# Reading a nanobody interface on a bacterial tyrosine phosphatase

The target was a protein tyrosine phosphatase from Gammaproteobacteria, possibly one domain of a larger protein. The site combined a strand with a neighbouring helical surface, and the binder was a nanobody. All structures and binding outcomes described here were predicted by computation, and none came from an experiment.

Target sequence: MSHPFDELVLEGSAALLFTPCPGTKTEALKDALLTLKQAGASAILTLMPREEMELNQVTDLPALCEELGLAWFHCPIEDDHAPRADFATAWQQQGPQIHQLLKEGKKVAIHCKGGSGRTGLVAAQILLERGIDKERVKQRIQALRPNALTLAPHQAYFQSLS

Starting nanobody: QVQLVESGGGSVQAGGSLRLSCAASGSTSRIVARAWFRQAPGKGREGVAVIGLGAHYADAVKGRFTISQDNAKNTLYLQMNSLKPEDTAMYYCAADEIYIKGLLLFDPEFYAYWGQGTQVTVSS

Structure prediction before any mutation:
């Protein structure tokens, strides 16, 4: 069974792919990345802190992405926590590059461990930053990931966004 | 800030054809999903056809209805052939800025913009 993902399509054939951590499901890491590339991903956005990547044996993500011609972005969020200053610093640097890819009609795969809570939260931030109404963002994210935006720290962070 | 206006409704005998149009205006550049819904008296609103990455149809209209669009004119069309009395309904144009592949194509809750509707009446 190939690495799973769900696709949310935006203007210009751009898309966000919601996916669990490559290499932690039915395929090895490289094969899972190839599955995402074959689905059209141009970039992988990893939300797992480096220690979590070590625990899940996926520290090769950056090297394998480079090998496969995928851009790799790293904006870490501790599991079950709101994004903190390290995420904010990373997003200030990398968020504009992700938005540029979407403007060019490219697809970005977003993952945490399960592809739900943290993945849905960051996808929601991307949609808000693109000017989609906050209530509609929440509705759309939760249609794909019913448990996204349900943890109190995630709800508070999401509400604090403009 | 997207306005949708339907036209082309009317009365026709069973077996006839009608072509509905939906003109879109305003901030239309981010629209990626466009659809036709219908509502018969005393019933809920149901999806008829959706166009996004491709065209999709409700089973009741497959082979008889064709959805299409003219992006230069910001206009969505529904060609309705071989009309039946059960096609009688108010027909609504709908649109949204997000298309979720493989899910919820015919759920009216996932469309942000709606027209006022155009009546189609098919007599026996």
């Amino acid at each position: 069974m190939s690495h799973p993902f769900d696709e949310l399509v935006l203007e210009g054939s751009a898309a966000l792919l919601f996916t669990p951590c490559p290499g932690t499901k039915t395929e090895a890491l490289k094969d899972a990345l190839l599955t995402l590339k074959q689905a059209g991903a141009s970039a992988i956005l990893t939300l797992m802190p480096r220690e979590e990547m070590e625990l899940n044996q996926v520290t090769d993500l950056p090297a394998l992405c480079e090998e496969l011609g995928l851009a790799w972005f790293h904006c870490p969020i501790e599991d079950d926590h709101a994004p903190r200053a390290d995420f904010a610093t990373a997003w200030q640097q990398q968020g504009p590059q992700i938005h540029q890819l979407l403007k060019e009609g490219k697809k970005v795969a977003i993952h945490c461990k399960g592809g739900s809570g943290r993945t849905g939260l960051v996808a929601a931030q991307i949609l808000l930053e693109r000017g989609i109404d906050k209530e509609r963002v929440k509705q759309r994210i939760q249609a794909l990931r019913p448990n996204a935006l349900t943890l109190a720290p995630h709800q508070a962070y999401f509400q604090s966004l403009s | 800030q997207v306005q949708l206006v339907e036209s082309g409704g009317g009365s026709v005998q069973a077996g006839g054809s009608l072509r509905l149009s939906c003109a879109a205006s305003g901030s239309t550049s981010r629209i990626v999903a466009r659809a036709w819904f219908r509502q018969a008296p005393g019933k809920g609103r149901e999806g008829v056809a959706v166009i996004g990455l491709g065209a999709h149809y409700a089973d009741a209209v497959k082979g008889r209805f064709t959805i299409s669009q003219d992006n230069a004119k910001n206009t969505l069309y529904l060609q309705m052939n071989s009309l039946k009395p059960e096609d009688t309904a108010m027909y609504y144009c709908a649109a949204d800025e997000i298309y979720i592949k493989g899910l919820l194509l015919f759920d009216p809750e996932f469309y942000a913009y709606w027209g006022q509707g155009t009546q189609v009446t098919v007599s026996s």

Residues are numbered sequentially along each chain, without an antibody numbering scheme. On the target, the strand ran from Glu7 to Glu11, with Lys107 nearby. The helical surface included Arg130, Arg136, Gln139, Arg140, Ala143 and Leu144. The nanobody's CDR3 loop spanned both regions, while CDR1 and CDR2 met the strand. Each candidate was built from the best design so far, called the reference, and compared with it.

## The target strand and its neighbours

The first candidate carried S29D+K101R. The binder's Ser29, in CDR1, only grazed target Glu11. Its Lys101, in CDR3, lay against target Glu7, forming a backbone hydrogen bond and a salt bridge with it, close to the like charge of target Lys107.

The pair was predicted to strengthen binding and became the reference. Asp29 remained marginal, and Arg101 kept the contacts lysine had made. Arginine's broad charged group may suit Glu7 better, but the unchanged contacts did not explain the gain, and neither edit could be credited alone.

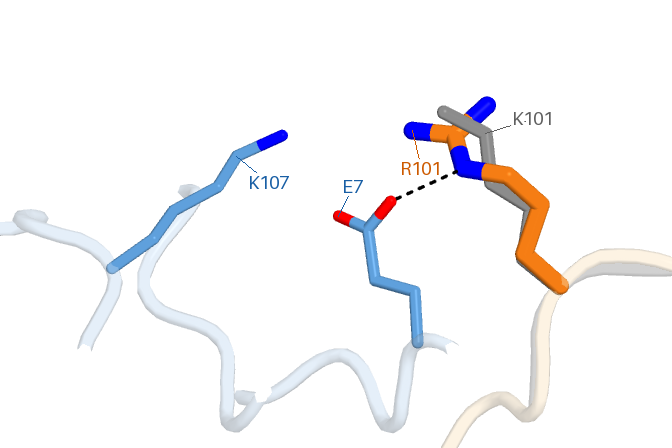
The K101R edit beside target Glu7 and Lys107, with the old side chain in gray, the new one in orange and target residues in blue. Only one of the repeated predictions is pictured each time, with dashes for its possible hydrogen bonds; the text goes by what most predictions agree on, which may be fewer bonds.

R101F then replaced that arginine, the salt-bridge partner of target Glu7, with an aromatic ring. This candidate ranked far lower, and no reliable complex could be modelled. Phenylalanine could in principle keep the backbone hydrogen bond, but it has no charge to offer a carboxylate. The positive side chain therefore probably mattered, despite the nearby target Lys107.

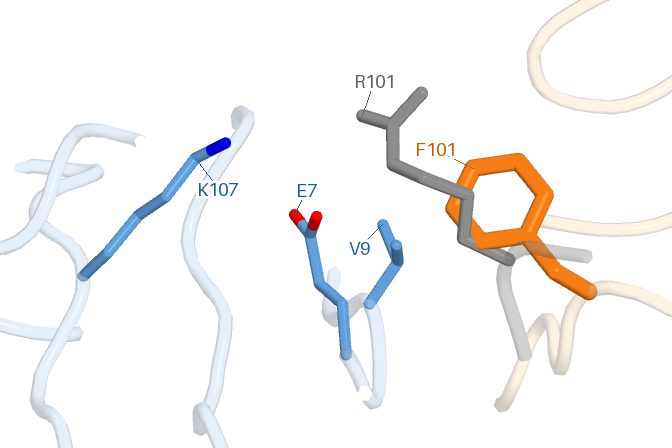
The R101F edit, shown with target Glu7, Val9 and Lys107.

## CDR3 against the helix

The binder's Phe110 rested against target Gln139, Arg140 and Ala143, and its backbone hydrogen-bonded to Arg140. The edit F110N was predicted to weaken binding greatly, leaving the nanobody's placement uncertain. A phenyl ring can cover both alanine and the hydrocarbon portions of long polar side chains. The smaller, polar asparagine probably could not fill that role.

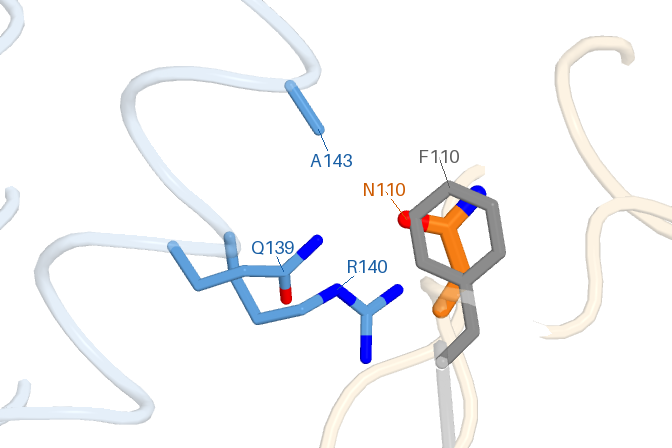
The F110N edit, shown with target Gln139, Arg140 and Ala143.

I100D changed a CDR3 isoleucine that leaned on target Leu144. It ranked far below the reference, again without a dependable model of the complex. The likely cost was twofold: a hydrophobic contact was removed, and a carboxylate was placed where it would have to shed water beside a leucine.

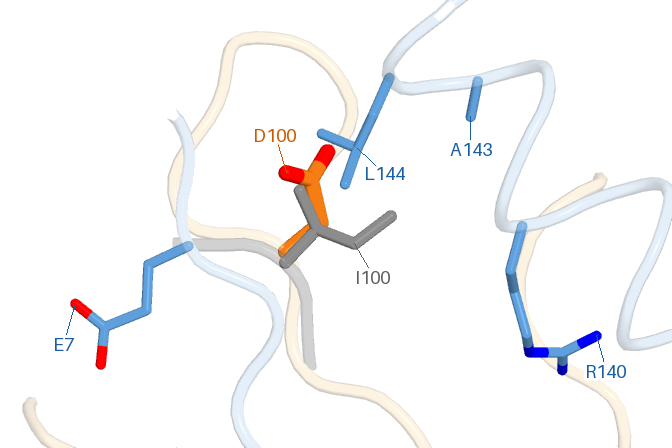
The I100D edit among target Glu7, Arg140, Ala143 and Leu144.

## The margins of the interface

D29L returned to the CDR1 aspartate that only brushed target Glu11. Predicted binding weakened, and the reference kept Asp29. Leucine made the same glancing contact, so the contacts offered no explanation. A position with so little target to cover may simply favor a polar side chain.

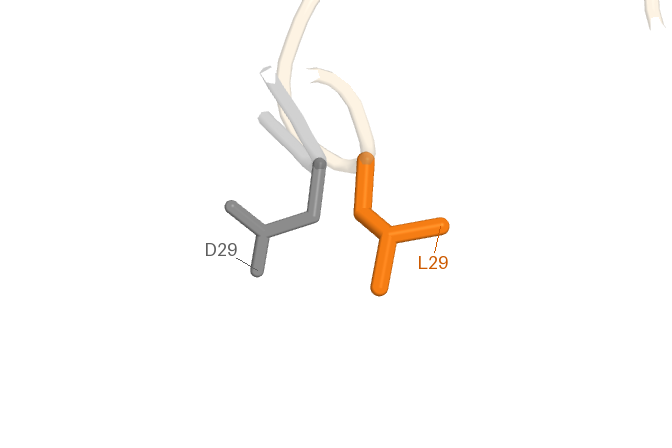
The D29L edit, with no target residue near enough to be drawn.

In CDR3, L104G removed the side chain of a leucine that had no lasting contact with the target. The candidate ranked higher and was carried forward. Gly104 also stayed clear of the target, but the neighbouring binder residue Leu103 now settled against target Ala143. Glycine permits backbone angles that other residues disfavor, and it may have let the loop fit the helix more comfortably.

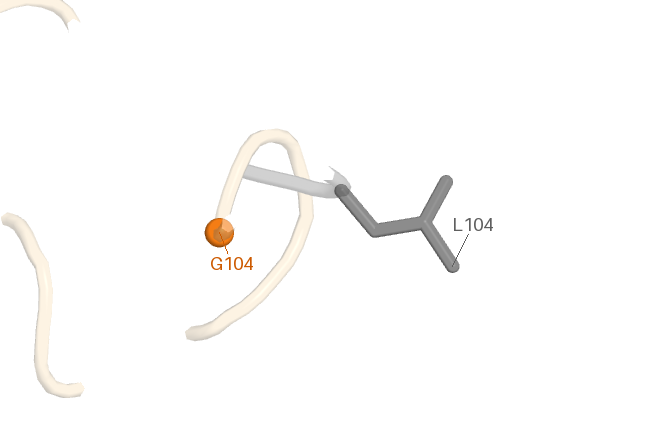
The L104G edit, with no target residue close enough to appear.

E109T altered a CDR3 glutamate whose contact in the current reference was a backbone hydrogen bond to target Arg140. The edit was predicted to strengthen binding and joined the reference. Thr109 kept that bond and added a hydrogen bond to target Gln139. Glutamate had formed no salt bridge here, so a short, neutral, polar side chain plausibly suited the spot at least as well.

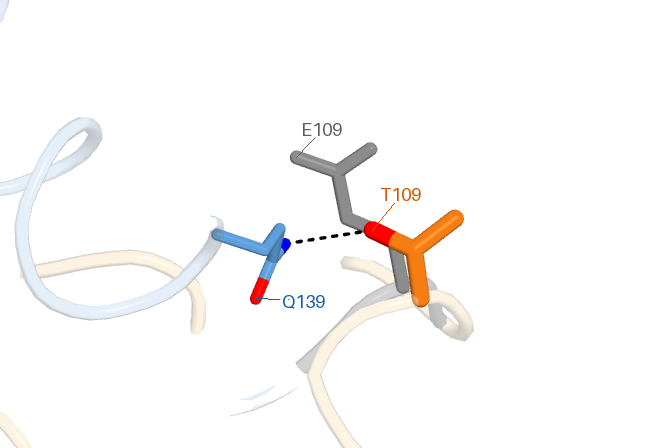
The E109T edit beside target Gln139.

G52A added a methyl group at a CDR2 position that made no persistent contact with the target. This candidate ranked higher and became the reference. Ala52 made no lasting contact either, but binder Arg30 gained a salt bridge to target Glu11, while Thr109 lost its bond to Gln139. Alanine may have steadied the nearby loops. The trade also suggested that the Gln139 bond was dispensable.

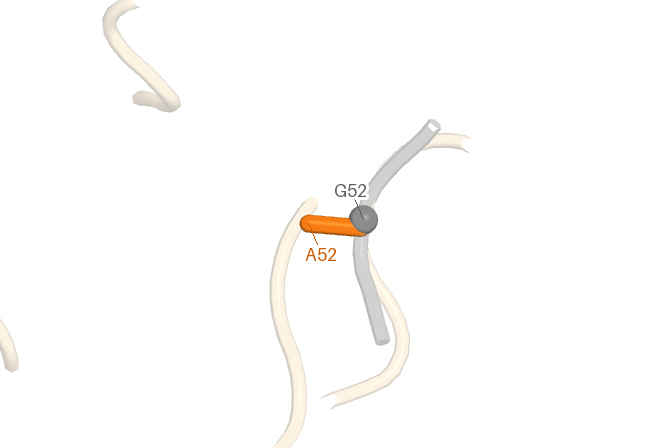
The G52A edit, with no target residue within drawing range.

## CDR1 at the end of the strand

The binder's Val32 nestled against target Leu10 and Glu11, and V32L lengthened it by one carbon. The result ranked far lower, and the model could not place the binder with confidence. Since leucine is also hydrophobic, shape was the likelier problem: it reaches farther and branches at a different atom.

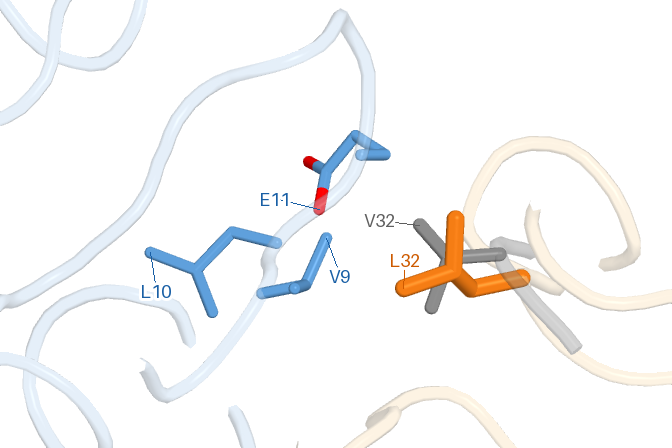
The V32L edit beside target Val9, Leu10 and Glu11.

V32F put an aromatic ring in place of the same valine, against target Leu10 and Glu11. Binding was predicted to weaken sharply, with no trustworthy arrangement of the two proteins. Together, the two substitutions suggested a tight space that accommodated valine but little more.

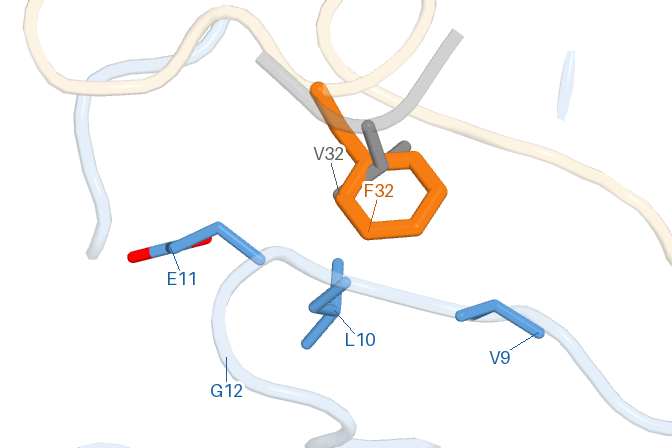
The V32F edit beside target Val9, Leu10, Glu11 and Gly12.

R30G stripped the side chain from binder Arg30, which lay against target Glu11 and Arg130. It formed a salt bridge with the former and a hydrogen bond to the backbone of the latter, despite the two arginines' like charges. The candidate ranked lower. Gly30 made only a backbone hydrogen bond to Glu11, and binder Thr109 lost its bond to target Arg140. Arginine's reach across two parts of the site apparently outweighed any repulsion.

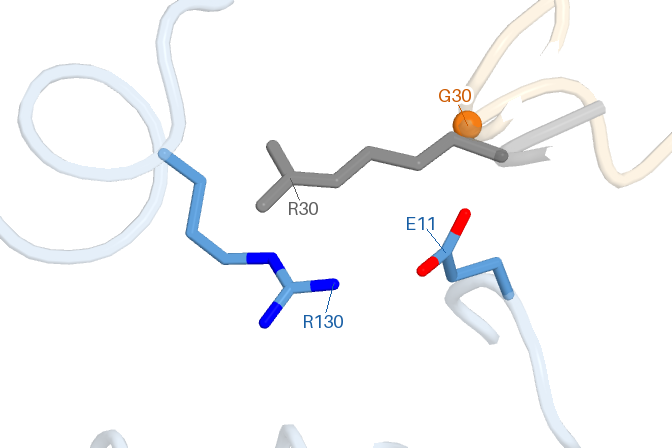
The R30G edit, shown with target Glu11 and Arg130.

## Around the helix arginines

D96E+F110E changed two CDR3 residues. The binder's Asp96 formed salt bridges with target Arg136 and Arg140, while Phe110 covered Gln139, Arg140 and Ala143 and bonded to Arg140 through its backbone.

The combination was predicted to weaken binding substantially. Glu96 bridged only to Arg136. Glu110 formed a salt bridge with Arg140 and a backbone hydrogen bond to Arg136, but the ring's packing was gone. Binder Ile98 gained a backbone bond to Arg140, and binder Arg30 shifted toward target Gly131, losing its Glu11 salt bridge. Charge pairing seemed a poor substitute for the original fit, although the two edits' effects could not be separated.

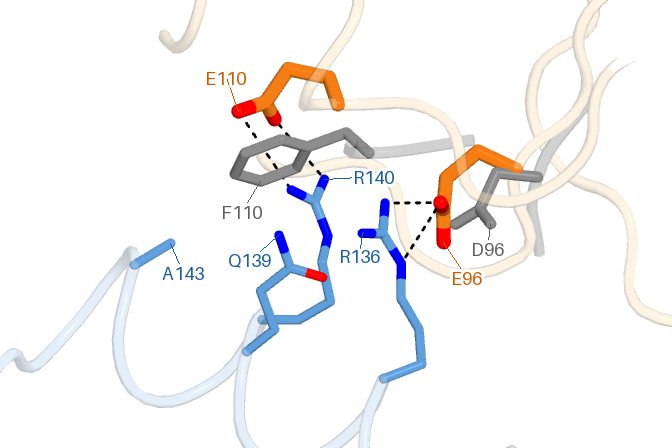
The D96E+F110E edits, shown with target Arg136, Gln139, Arg140 and Ala143.

F110Y added just a hydroxyl to the ring that lay across target Gln139, Arg140 and Ala143. It ranked below the reference. Tyr110 retained the backbone bond and the packing against Arg140 and Ala143, but lost contact with Gln139. The binder's Arg30 salt bridge and Thr109 backbone bond also disappeared. The hydroxyl may have nudged the whole binder, though keeping a ring cost less than asparagine had.

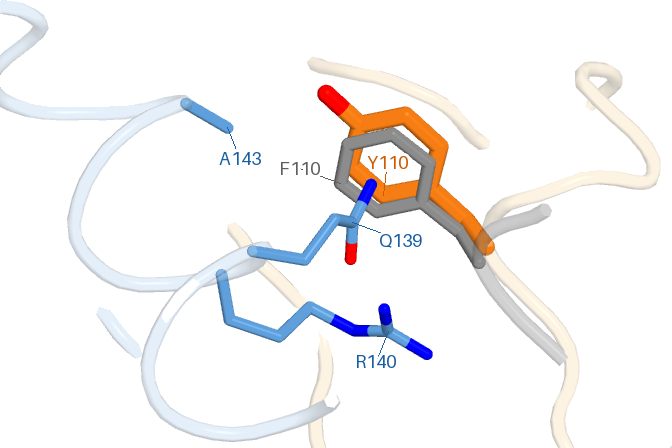
The F110Y edit, shown with target Gln139, Arg140 and Ala143.

L103G removed a CDR3 side chain that by now only skimmed target Ala143 and Leu144. Predicted binding was weaker. Gly103 had no sustained target contact, binder Ile100 lost its packing against target Leu8, and Thr109 lost its bond to target Arg140. Leu103 probably supported the loop's shape, so a faint contact did not make it expendable.

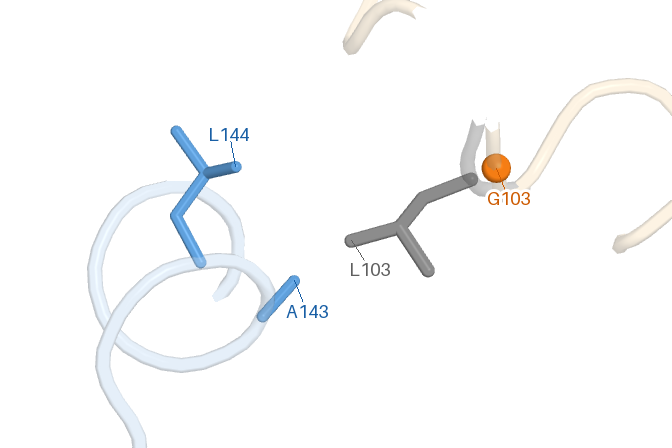
The L103G edit near target Ala143 and Leu144.

T109L+F110Y changed adjacent binder residues. Both Thr109 and Phe110 had backbone hydrogen bonds to target Arg140, and the ring also lay on Gln139, Arg140 and Ala143. The pair ranked far lower.

Leu109 only grazed Gln139 and Arg140, while Tyr110 kept its backbone bond but packed against Ala143 alone. Binder Arg30 lost its salt bridge to target Glu11 and its packing against Arg130. The drop exceeded that of F110Y alone, suggesting that leucine fitted this polar spot poorly, at least beside tyrosine.

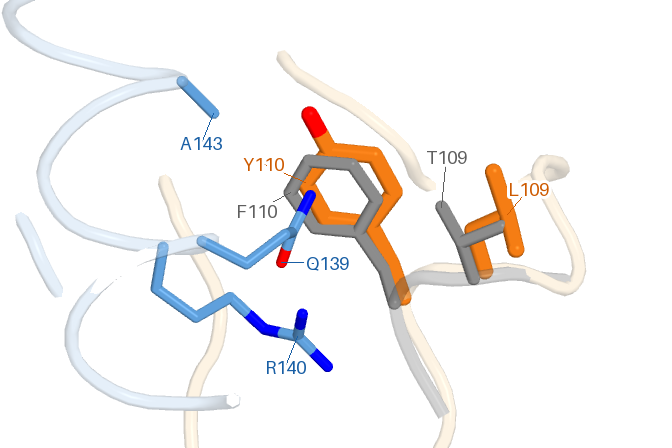
The T109L+F110Y edits, shown with target Gln139, Arg140 and Ala143.

## The interface as a whole

The best design carried S29D+G52A+K101R+L104G+E109T. It ranked far above the starting nanobody, and its complex was modelled with confidence.

Final nanobody: QVQLVESGGGSVQAGGSLRLSCAASGSTDRIVARAWFRQAPGKGREGVAVIALGAHYADAVKGRFTISQDNAKNTLYLQMNSLKPEDTAMYYCAADEIYIRGLGLFDPTFYAYWGQGTQVTVSS

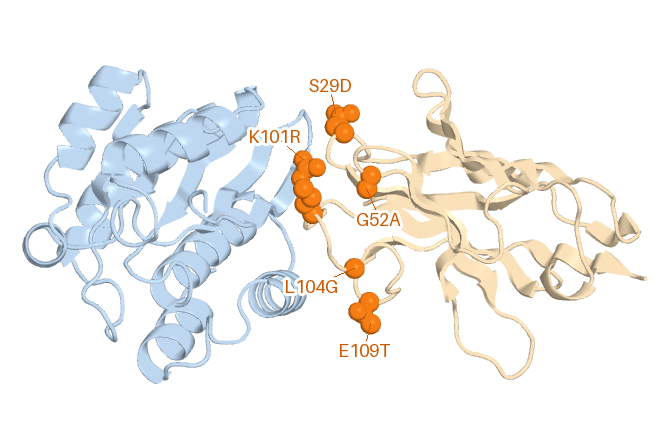
The final complex, with the target in pale blue, the binder in pale orange and side chains that differ from the start as orange spheres.

Along the target strand, the predictions favored a positive side chain at binder position 101 for Glu7, compact Val32 against Leu10 and Glu11, and Arg30 reaching between Glu11 and Arg130. Binder Tyr99 also paired with the backbone of target Val9, though it was never varied.

On the helical side, they favored hydrophobic Ile100 against target Leu8 and Leu144, and an unsubstituted Phe110 ring across Gln139, Arg140 and Ala143. Binder Asp96 and Glu97 supplied charge for the helix arginines, and Ile98 added packing, but none was tested alone. Around these contacts, the preferred binder residues were Ala52, Leu103, Gly104 and Thr109.

The changes to avoid, as modelled, were extra bulk at 32, leucine at 29, loss of the positive side chain at 30 or 101, glycine at 103, and polar or charged replacements at 100 and 110.